Biochemist: The target is a four helix bundle protein from Bacteroidota. Where does our 71-residue minibinder sit on it?

Structural biologist: Against the target's N-terminal segment, its C-terminal helix and a stretch from the middle of the chain. All structures and binding outcomes here are computed predictions rather than measurements.

Biochemist: The target sequence is MRDYKKLEVWNMAVDLSVEVYQATSVFPKSELYGITSQIQRAVISIPSNISEGVGRETEKQFSQYLHFAYGFACELETQLIIANRLEHLSDDSFNSITEKLIHLQKKIFNLNKLLNKQS

The starting binder is ARMSLEDVMKFADELLAALEAEADADPDDISDYIWVAENIVGEKLEENDDEESKAYRAKFKEKLERLKARL

Co-folded model of the target and the binder:
């Protein structure tokens, strides 16, 4: 059985998800069902899609789920930029999280590129 | 829906060539690439017992060990 918990990309995504939940916990209550909810949904979708892809039968299915994970990582980046411009997210938190997110985006992209060299 | 042995061997060759070309990849990237090689490609190579498949598996394993040495 394939163990997605051994994938470094999955572990990075889980760690980032925890950090983002902590950072958004101090957002204004007016955003609870707004940008806070959307950021939290996007960030946990990243490791969720990686692990679901591992659970699928084929390398093409795994690649499709890595592509979904990459898409959520890009969505999250956009939402973090918005949150920072609204001053909900401090510059220090934004820079720290975004550095990790960009690194994660590159790892997902490169892993998926590796899988797609056959197509 | 399933790859033929020839398709799996071609995929494995291209995967290993791509991994060898990533000479400056960090160890965490290499670890994930090895995970893919073992869990996606290696499993399919072990579905056959003919002489071509056995010889190819030996070469595949040798290349994987070289990649692991980078960790």
């Amino acid at each position: 059985m394939r163990d997605y918990k051994k994938l470094e990309v999955w572990n990075m995504a889980v760690d980032l998800s925890v950090e983002v939940y902590q950072a958004t916990s101090v957002f204004p209550k007016s955003e609870l069902y707004g940008i806070t909810s959307q950021i939290q949904r996007a960030v946990i979708s990243i490791p969720s899609n990686i692990s679901e892809g591992v659970g699928r039968e084929t390398e093409k299915q795994f690649s499709q789920y890595l592509h979904f994970a990459y898409g959520f990582a890009c969505e999250l980046e956009t939402q973090l930029i918005i949150a920072n411009r609204l001053e909900h997210l401090s510059d220090d938190s934004f820079n720290s999280i975004t550095e990790k997110l960009i690194h994660l985006q590159k790892k997902i992209f490169n892993l998926n590129k590796l899988l797609n060299k056959q197509s | 829906a399933r790859m033929s042995l020839e398709d799996v061997m071609k995929f494995a060759d291209e995967l290993l060539a791509a991994l060898e070309a990533e000479a400056d990849a960090d160890p965490d990237d290499i670890s994930d690439y090895i995970w893919v090689a073992e869990n996606i490609v290696g499993e399919k190579l072990e579905e056959n017992d003919d002489e071509e498949s056995k010889a190819y598996r030996a070469k595949f394993k040798e290349k994987l060990e070289r990649l692991k040495a980078r960790l």

What happens when binder Ala23 goes to Leu?

Structural biologist: It outperforms the start in silico by a wide margin and becomes the baseline. Neither side chain, on helix 1, steadily touches the target, so the effect seems indirect. The binder's loop residue Asp28 leaves the like-charged target Glu8 and hydrogen bonds to target His103 and, through its backbone, Lys107. Binder Asp26 loses its salt bridge to that lysine.

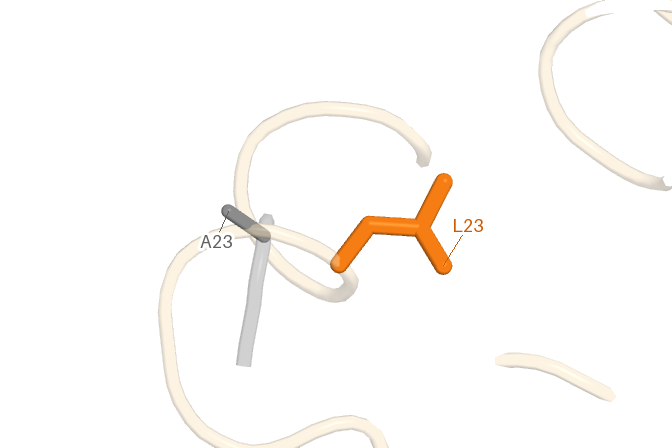
Ala23 to Leu, with the old binder laid onto the new pose and no target residue near enough to draw; close-ups show old side chains gray, new ones orange and target residues blue. Dashes in these pictures mark polar contacts in a single prediction; some don't hold up in repeat predictions, and the text doesn't count them.

Biochemist: What about Lys10 to Arg, Ala12 to Gly, Tyr33 to Phe and Lys44 to Arg together?

Structural biologist: The set outperforms the baseline in silico, and all four carry forward. On helix 2, Phe33 keeps tyrosine's packing against target Leu111 and Leu114 and adds Asn110; a ring without a hydroxyl may suit those leucines. Arg44 retains the salt bridge to target Glu59, Arg10 grazes target Gln118, and Gly12 makes no steady contact. No single mutation can take the credit.

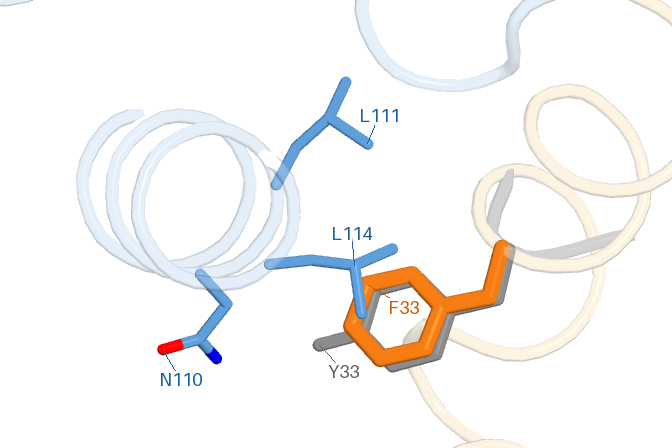
Tyr33 to Phe, with target Asn110, Leu111 and Leu114.

Biochemist: And Met3 to Thr, Leu15 to Val, Phe33 to Met and Trp35 to Glu?

Structural biologist: That round underperforms heavily in silico. Trp35, on helix 2, spans target Arg2, Asp3, Lys6, Leu7, Val54 and Phe62, whereas glutamate reaches only Leu7. Thr3 loses target Glu59 and Gln118, Met33 loses Asn110, and Val15 still meets Leu114. Losing the big ring is a plausible cause, but it isn't isolated.

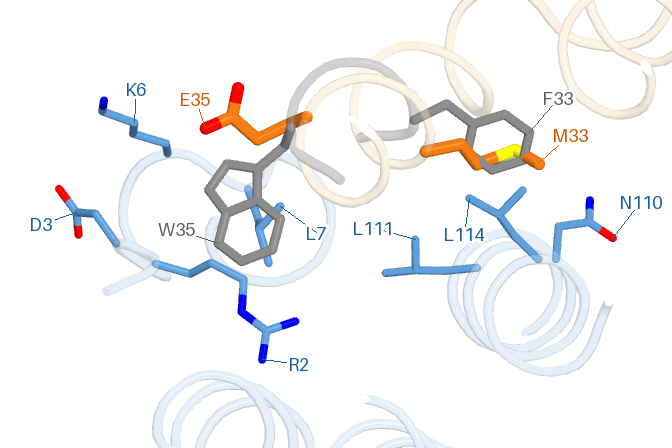
Trp35 to Glu and Phe33 to Met, with target Arg2, Asp3, Lys6, Leu7, Asn110, Leu111 and Leu114.

Biochemist: Phe33 to Ile, on its own?

Structural biologist: In silico it underperforms badly. Isoleucine only brushes target Leu114 and gives up Asn110 and Leu111. Being hydrophobic is apparently not enough without the ring's reach and flat face.

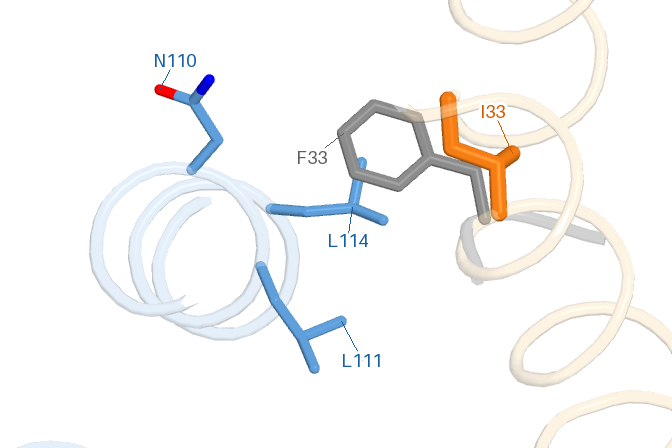
Phe33 to Ile, with target Asn110, Leu111 and Leu114.

Biochemist: How do Asp28 to Gln and Asp32 to Tyr fare?

Structural biologist: The pair underperforms by a long way in silico. Asp32, on helix 2, lies against target Leu7, Glu8 and Val9, hydrogen bonding to the backbone of the latter two. Tyrosine moves over to target Asn110, Leu111 and Leu114, perhaps crowding binder Phe33, which loses part of that patch. Gln28 holds neither target His103 nor Lys107.

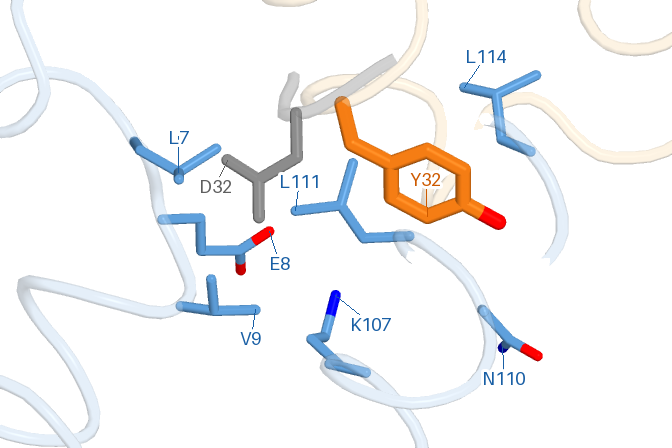
Asp32 to Tyr, with target Leu7, Glu8, Val9, Asn110, Leu111 and Leu114.

Biochemist: Suppose Asp28 goes to Thr and Asp32 to Gln.

Structural biologist: This also underperforms sharply in silico. Thr28 keeps its backbone bond to target Lys107 but loses His103. The longer Gln32 bonds to the backbone of target Lys107 instead of Glu8 and Val9. Either change could be responsible.

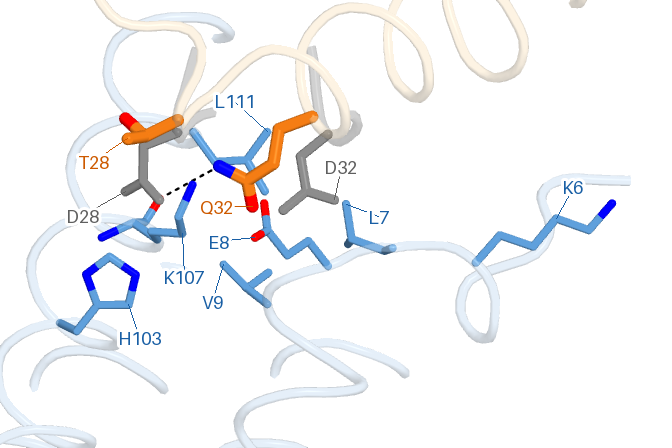
Asp32 to Gln and Asp28 to Thr, with target Glu8, Val9, His103, Lys107 and Leu111.

Biochemist: Phe11 to Leu with Asp29 to Asn?

Structural biologist: In silico, they underperform severely. Phe11, on helix 1, covers target Leu114, Leu115 and Gln118; leucine misses Leu115, though it adds a backbone bond to Gln118. Neutral Asn29, on helix 2, forfeits aspartate's salt bridge to target Lys107 and hydrogen bond to Asn110. Both packing and charge pairing may matter.

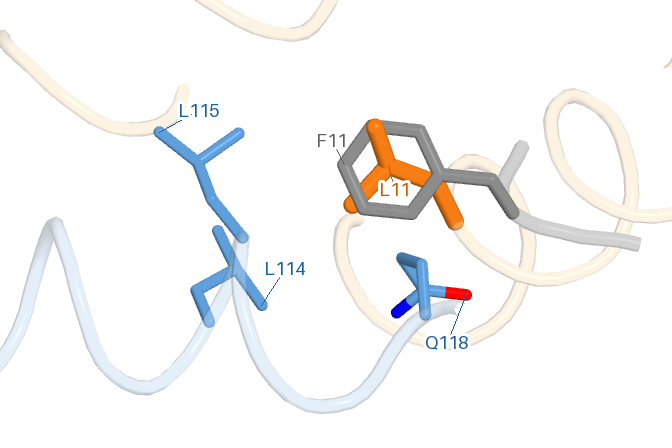
Phe11 to Leu, with target Leu114, Leu115 and Gln118.

Biochemist: Take binder Arg2 to Gln, Met3 to His, Arg10 to Tyr and Phe11 to Gln.

Structural biologist: The combination underperforms in silico. Polar Gln11 keeps target Gln118 but leaves both leucines. The other new side chains make no steady contact, giving up Met3's packing and the arginines' glancing touches on target Thr58 and Gln118. Lost hydrophobic cover is a likely contributor.

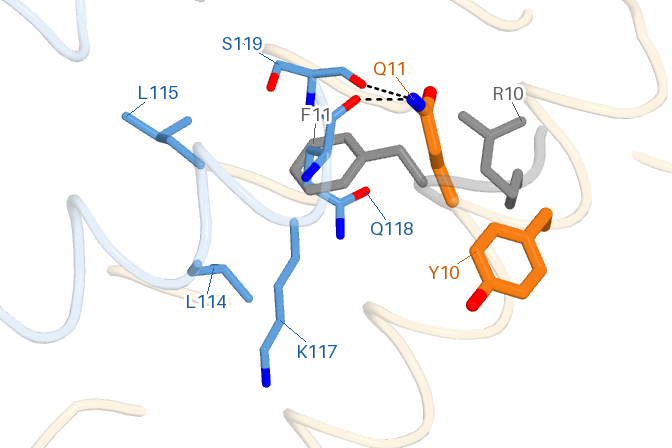
Phe11 to Gln and Arg10 to Tyr, with target Leu114, Leu115, Lys117 and Gln118.

Biochemist: What does Val36 to Ile do?

Structural biologist: It underperforms the baseline in silico. This helix 2 position now reaches target Leu111 and Leu115 as well as Leu114, but neighboring binder Trp35 loses target Phe62. The extra bulk may disturb the tryptophan's fit.

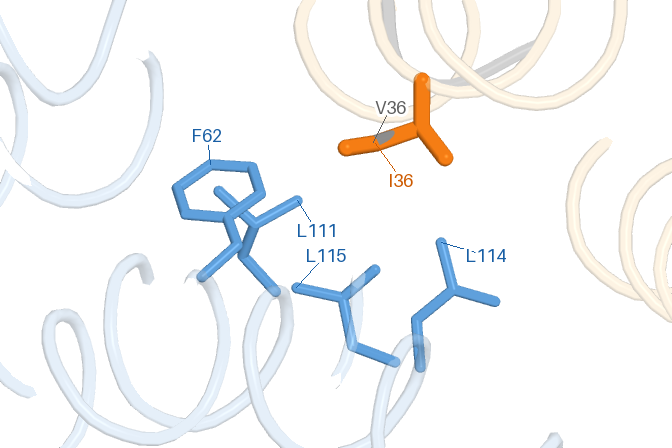
Val36 to Ile, with target Phe62, Leu111, Leu114 and Leu115.

Biochemist: And Asp32 to Ser alone?

Structural biologist: Serine underperforms by a large margin in silico. It merely skims target Leu7, Glu8, Val9 and Leu111, and the backbone hydrogen bonds disappear. Aspartate seems to have the length and charge to accept bonds from those backbone amides, which apparently outweighs sitting near acidic Glu8.

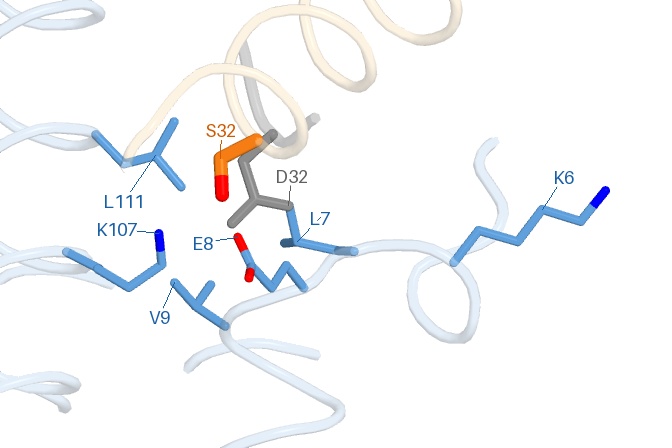
Asp32 to Ser, with target Leu7, Glu8, Val9 and Leu111.

Biochemist: How about Asp28 to Arg?

Structural biologist: That underperforms in silico. The backbone bond to target Lys107 survives, but the hydrogen bond and packing with His103 go, as they do with glutamine and threonine. A short acid probably suits this histidine and lysine best.

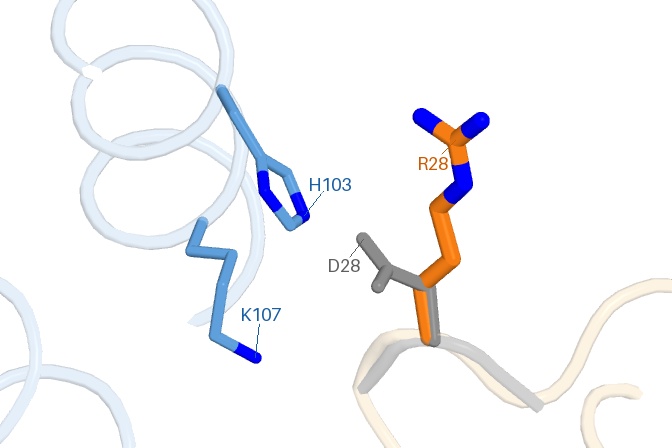
Asp28 to Arg, with target His103 and Lys107.

Biochemist: Phe33 to Met together with Trp35 to Phe?

Structural biologist: They underperform greatly in silico. Met33 holds only target Leu114. Phe35 retains target Asp3, Lys6, Leu7 and Val54 but loses Arg2 and Phe62, and without the indole NH it cannot bond to Asp3's backbone. Their shares of the loss can't be separated.

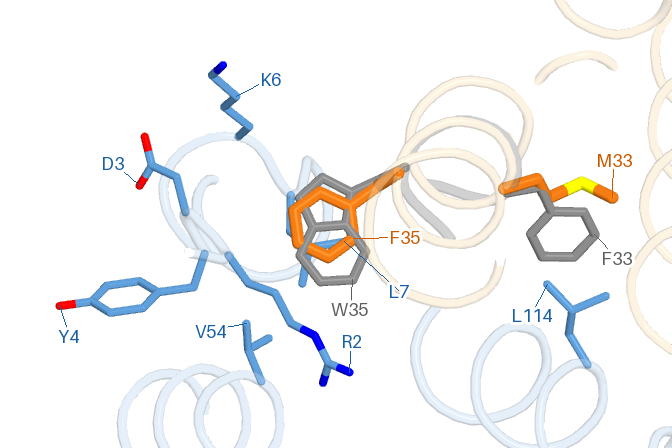
Trp35 to Phe and Phe33 to Met, with target Arg2, Asp3, Lys6, Leu7, Val54 and Leu114.

Biochemist: What comes of Phe11 to Tyr?

Structural biologist: Tyrosine underperforms phenylalanine in silico. It gains target Lys117 and a hydrogen bond to Leu114's backbone, but loses Leu115. The hydroxyl may draw the ring away from that leucine.

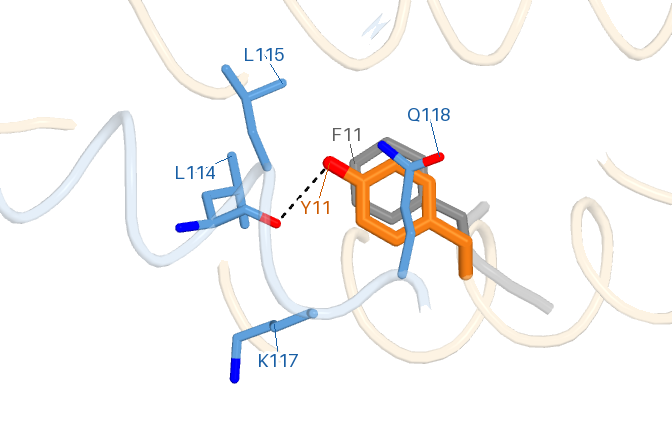
Phe11 to Tyr, with target Leu114, Leu115, Lys117 and Gln118.

Biochemist: Ile40 to Ala?

Structural biologist: In silico the mutation underperforms. Isoleucine, on helix 2, rests on target Glu59 and Phe62, while alanine reaches only Glu59. Binder Asn39 and Glu43 also lose their backbone bond and salt bridge to target Arg2, suggesting that bulk here steadies this end of the helix.

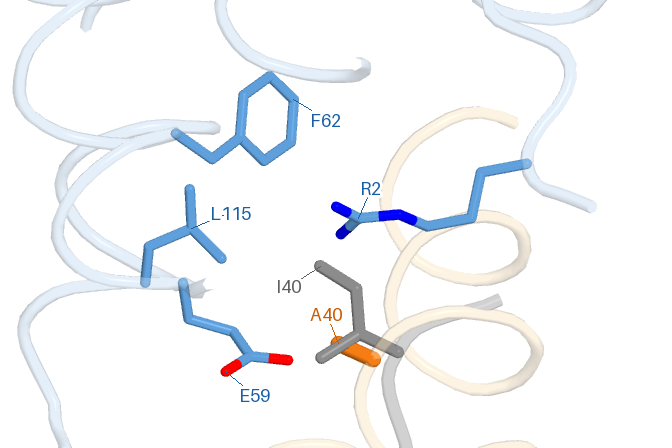
Ile40 to Ala, with target Arg2, Glu59, Phe62 and Leu115.

Biochemist: And Trp35 to Leu by itself?

Structural biologist: It underperforms drastically in silico. The complex has no reliable predicted arrangement, so leucine's contacts can't be read. Alongside glutamate and phenylalanine, this suggests the site needs tryptophan's broad surface and hydrogen bond donor.

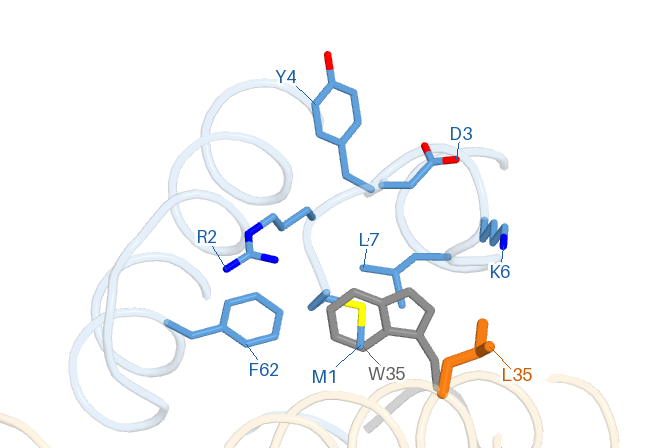
Trp35 to Leu, with target Arg2, Asp3, Lys6, Leu7 and Phe62.

Biochemist: What about Phe11 to Asp?

Structural biologist: Aspartate underperforms there in silico. It keeps only target Gln118, and binder Met3 loses its contacts too. Every replacement at position 11 gives up target Leu115, which points to a preference for a large nonpolar ring.

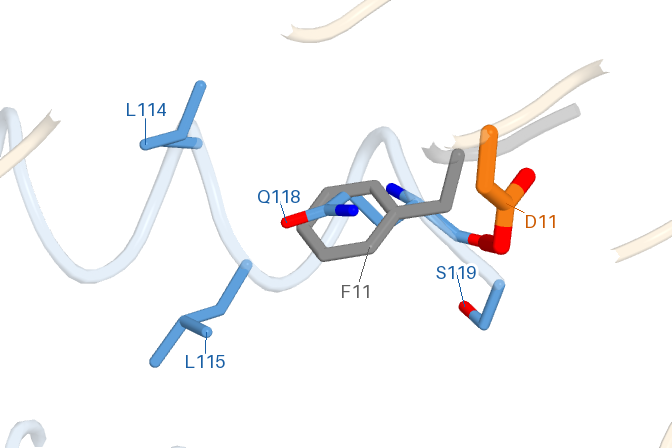
Phe11 to Asp, with target Leu114, Leu115, Gln118 and Ser119.

Biochemist: Glu22 to Gln with Ser53 to Ala?

Structural biologist: This pair outperforms the baseline in silico and is kept. Neither position, on helices 1 and 3 respectively, steadily contacts the target before or after. Binder Phe11 adds target Lys117, and Arg44 bonds to target Glu57's backbone while nearing the like-charged Arg2. Those Arg44 changes also occur in underperforming rounds, so the contacts don't clearly explain the gain.

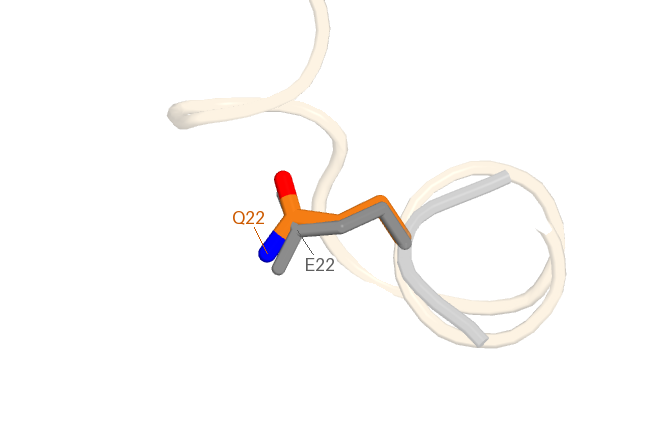
Glu22 to Gln, with no target residue near enough to draw.

Biochemist: Which design comes out best overall?

Structural biologist: That one, which far outperforms the start in silico and has a confidently predicted interface. It carries Arg10, Gly12, Gln22, Leu23, Phe33, Arg44 and Ala53.

Its sequence is ARMSLEDVMRFGDELLAALEAQLDADPDDISDFIWVAENIVGERLEENDDEEAKAYRAKFKEKLERLKARL

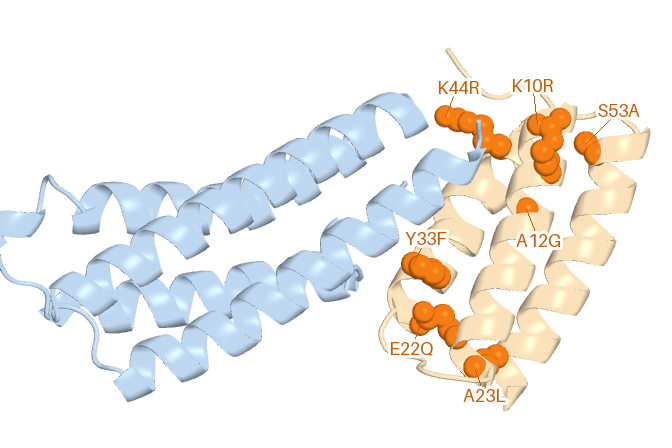
The final complex, with the target pale blue, the binder pale orange and side chains that differ from the start as orange spheres.

Biochemist: So what does this target want from a binder?

Structural biologist: The predictions favor three aromatic anchors: Trp35 between the target's N-terminal segment, Val54 and Phe62; Phe33 on target Asn110, Leu111 and Leu114; and Phe11 on target Leu114, Leu115 and Gln118. Beside them, they favor a compact Val36 and a fuller Ile40.

They also favor short acids: Asp32 at the backbone of target Glu8 and Val9, Asp28 at His103 and, less certainly because it never changes alone, Asp29 at Lys107. Binder Glu43 and Arg44 add modelled salt bridges to target Arg2 and Glu59.

They disfavor shrinking the rings, making position 11 polar, replacing those aspartates or enlarging position 36. Extra contacts don't guarantee better predicted binding, and positions away from the interface, such as 23, can matter greatly.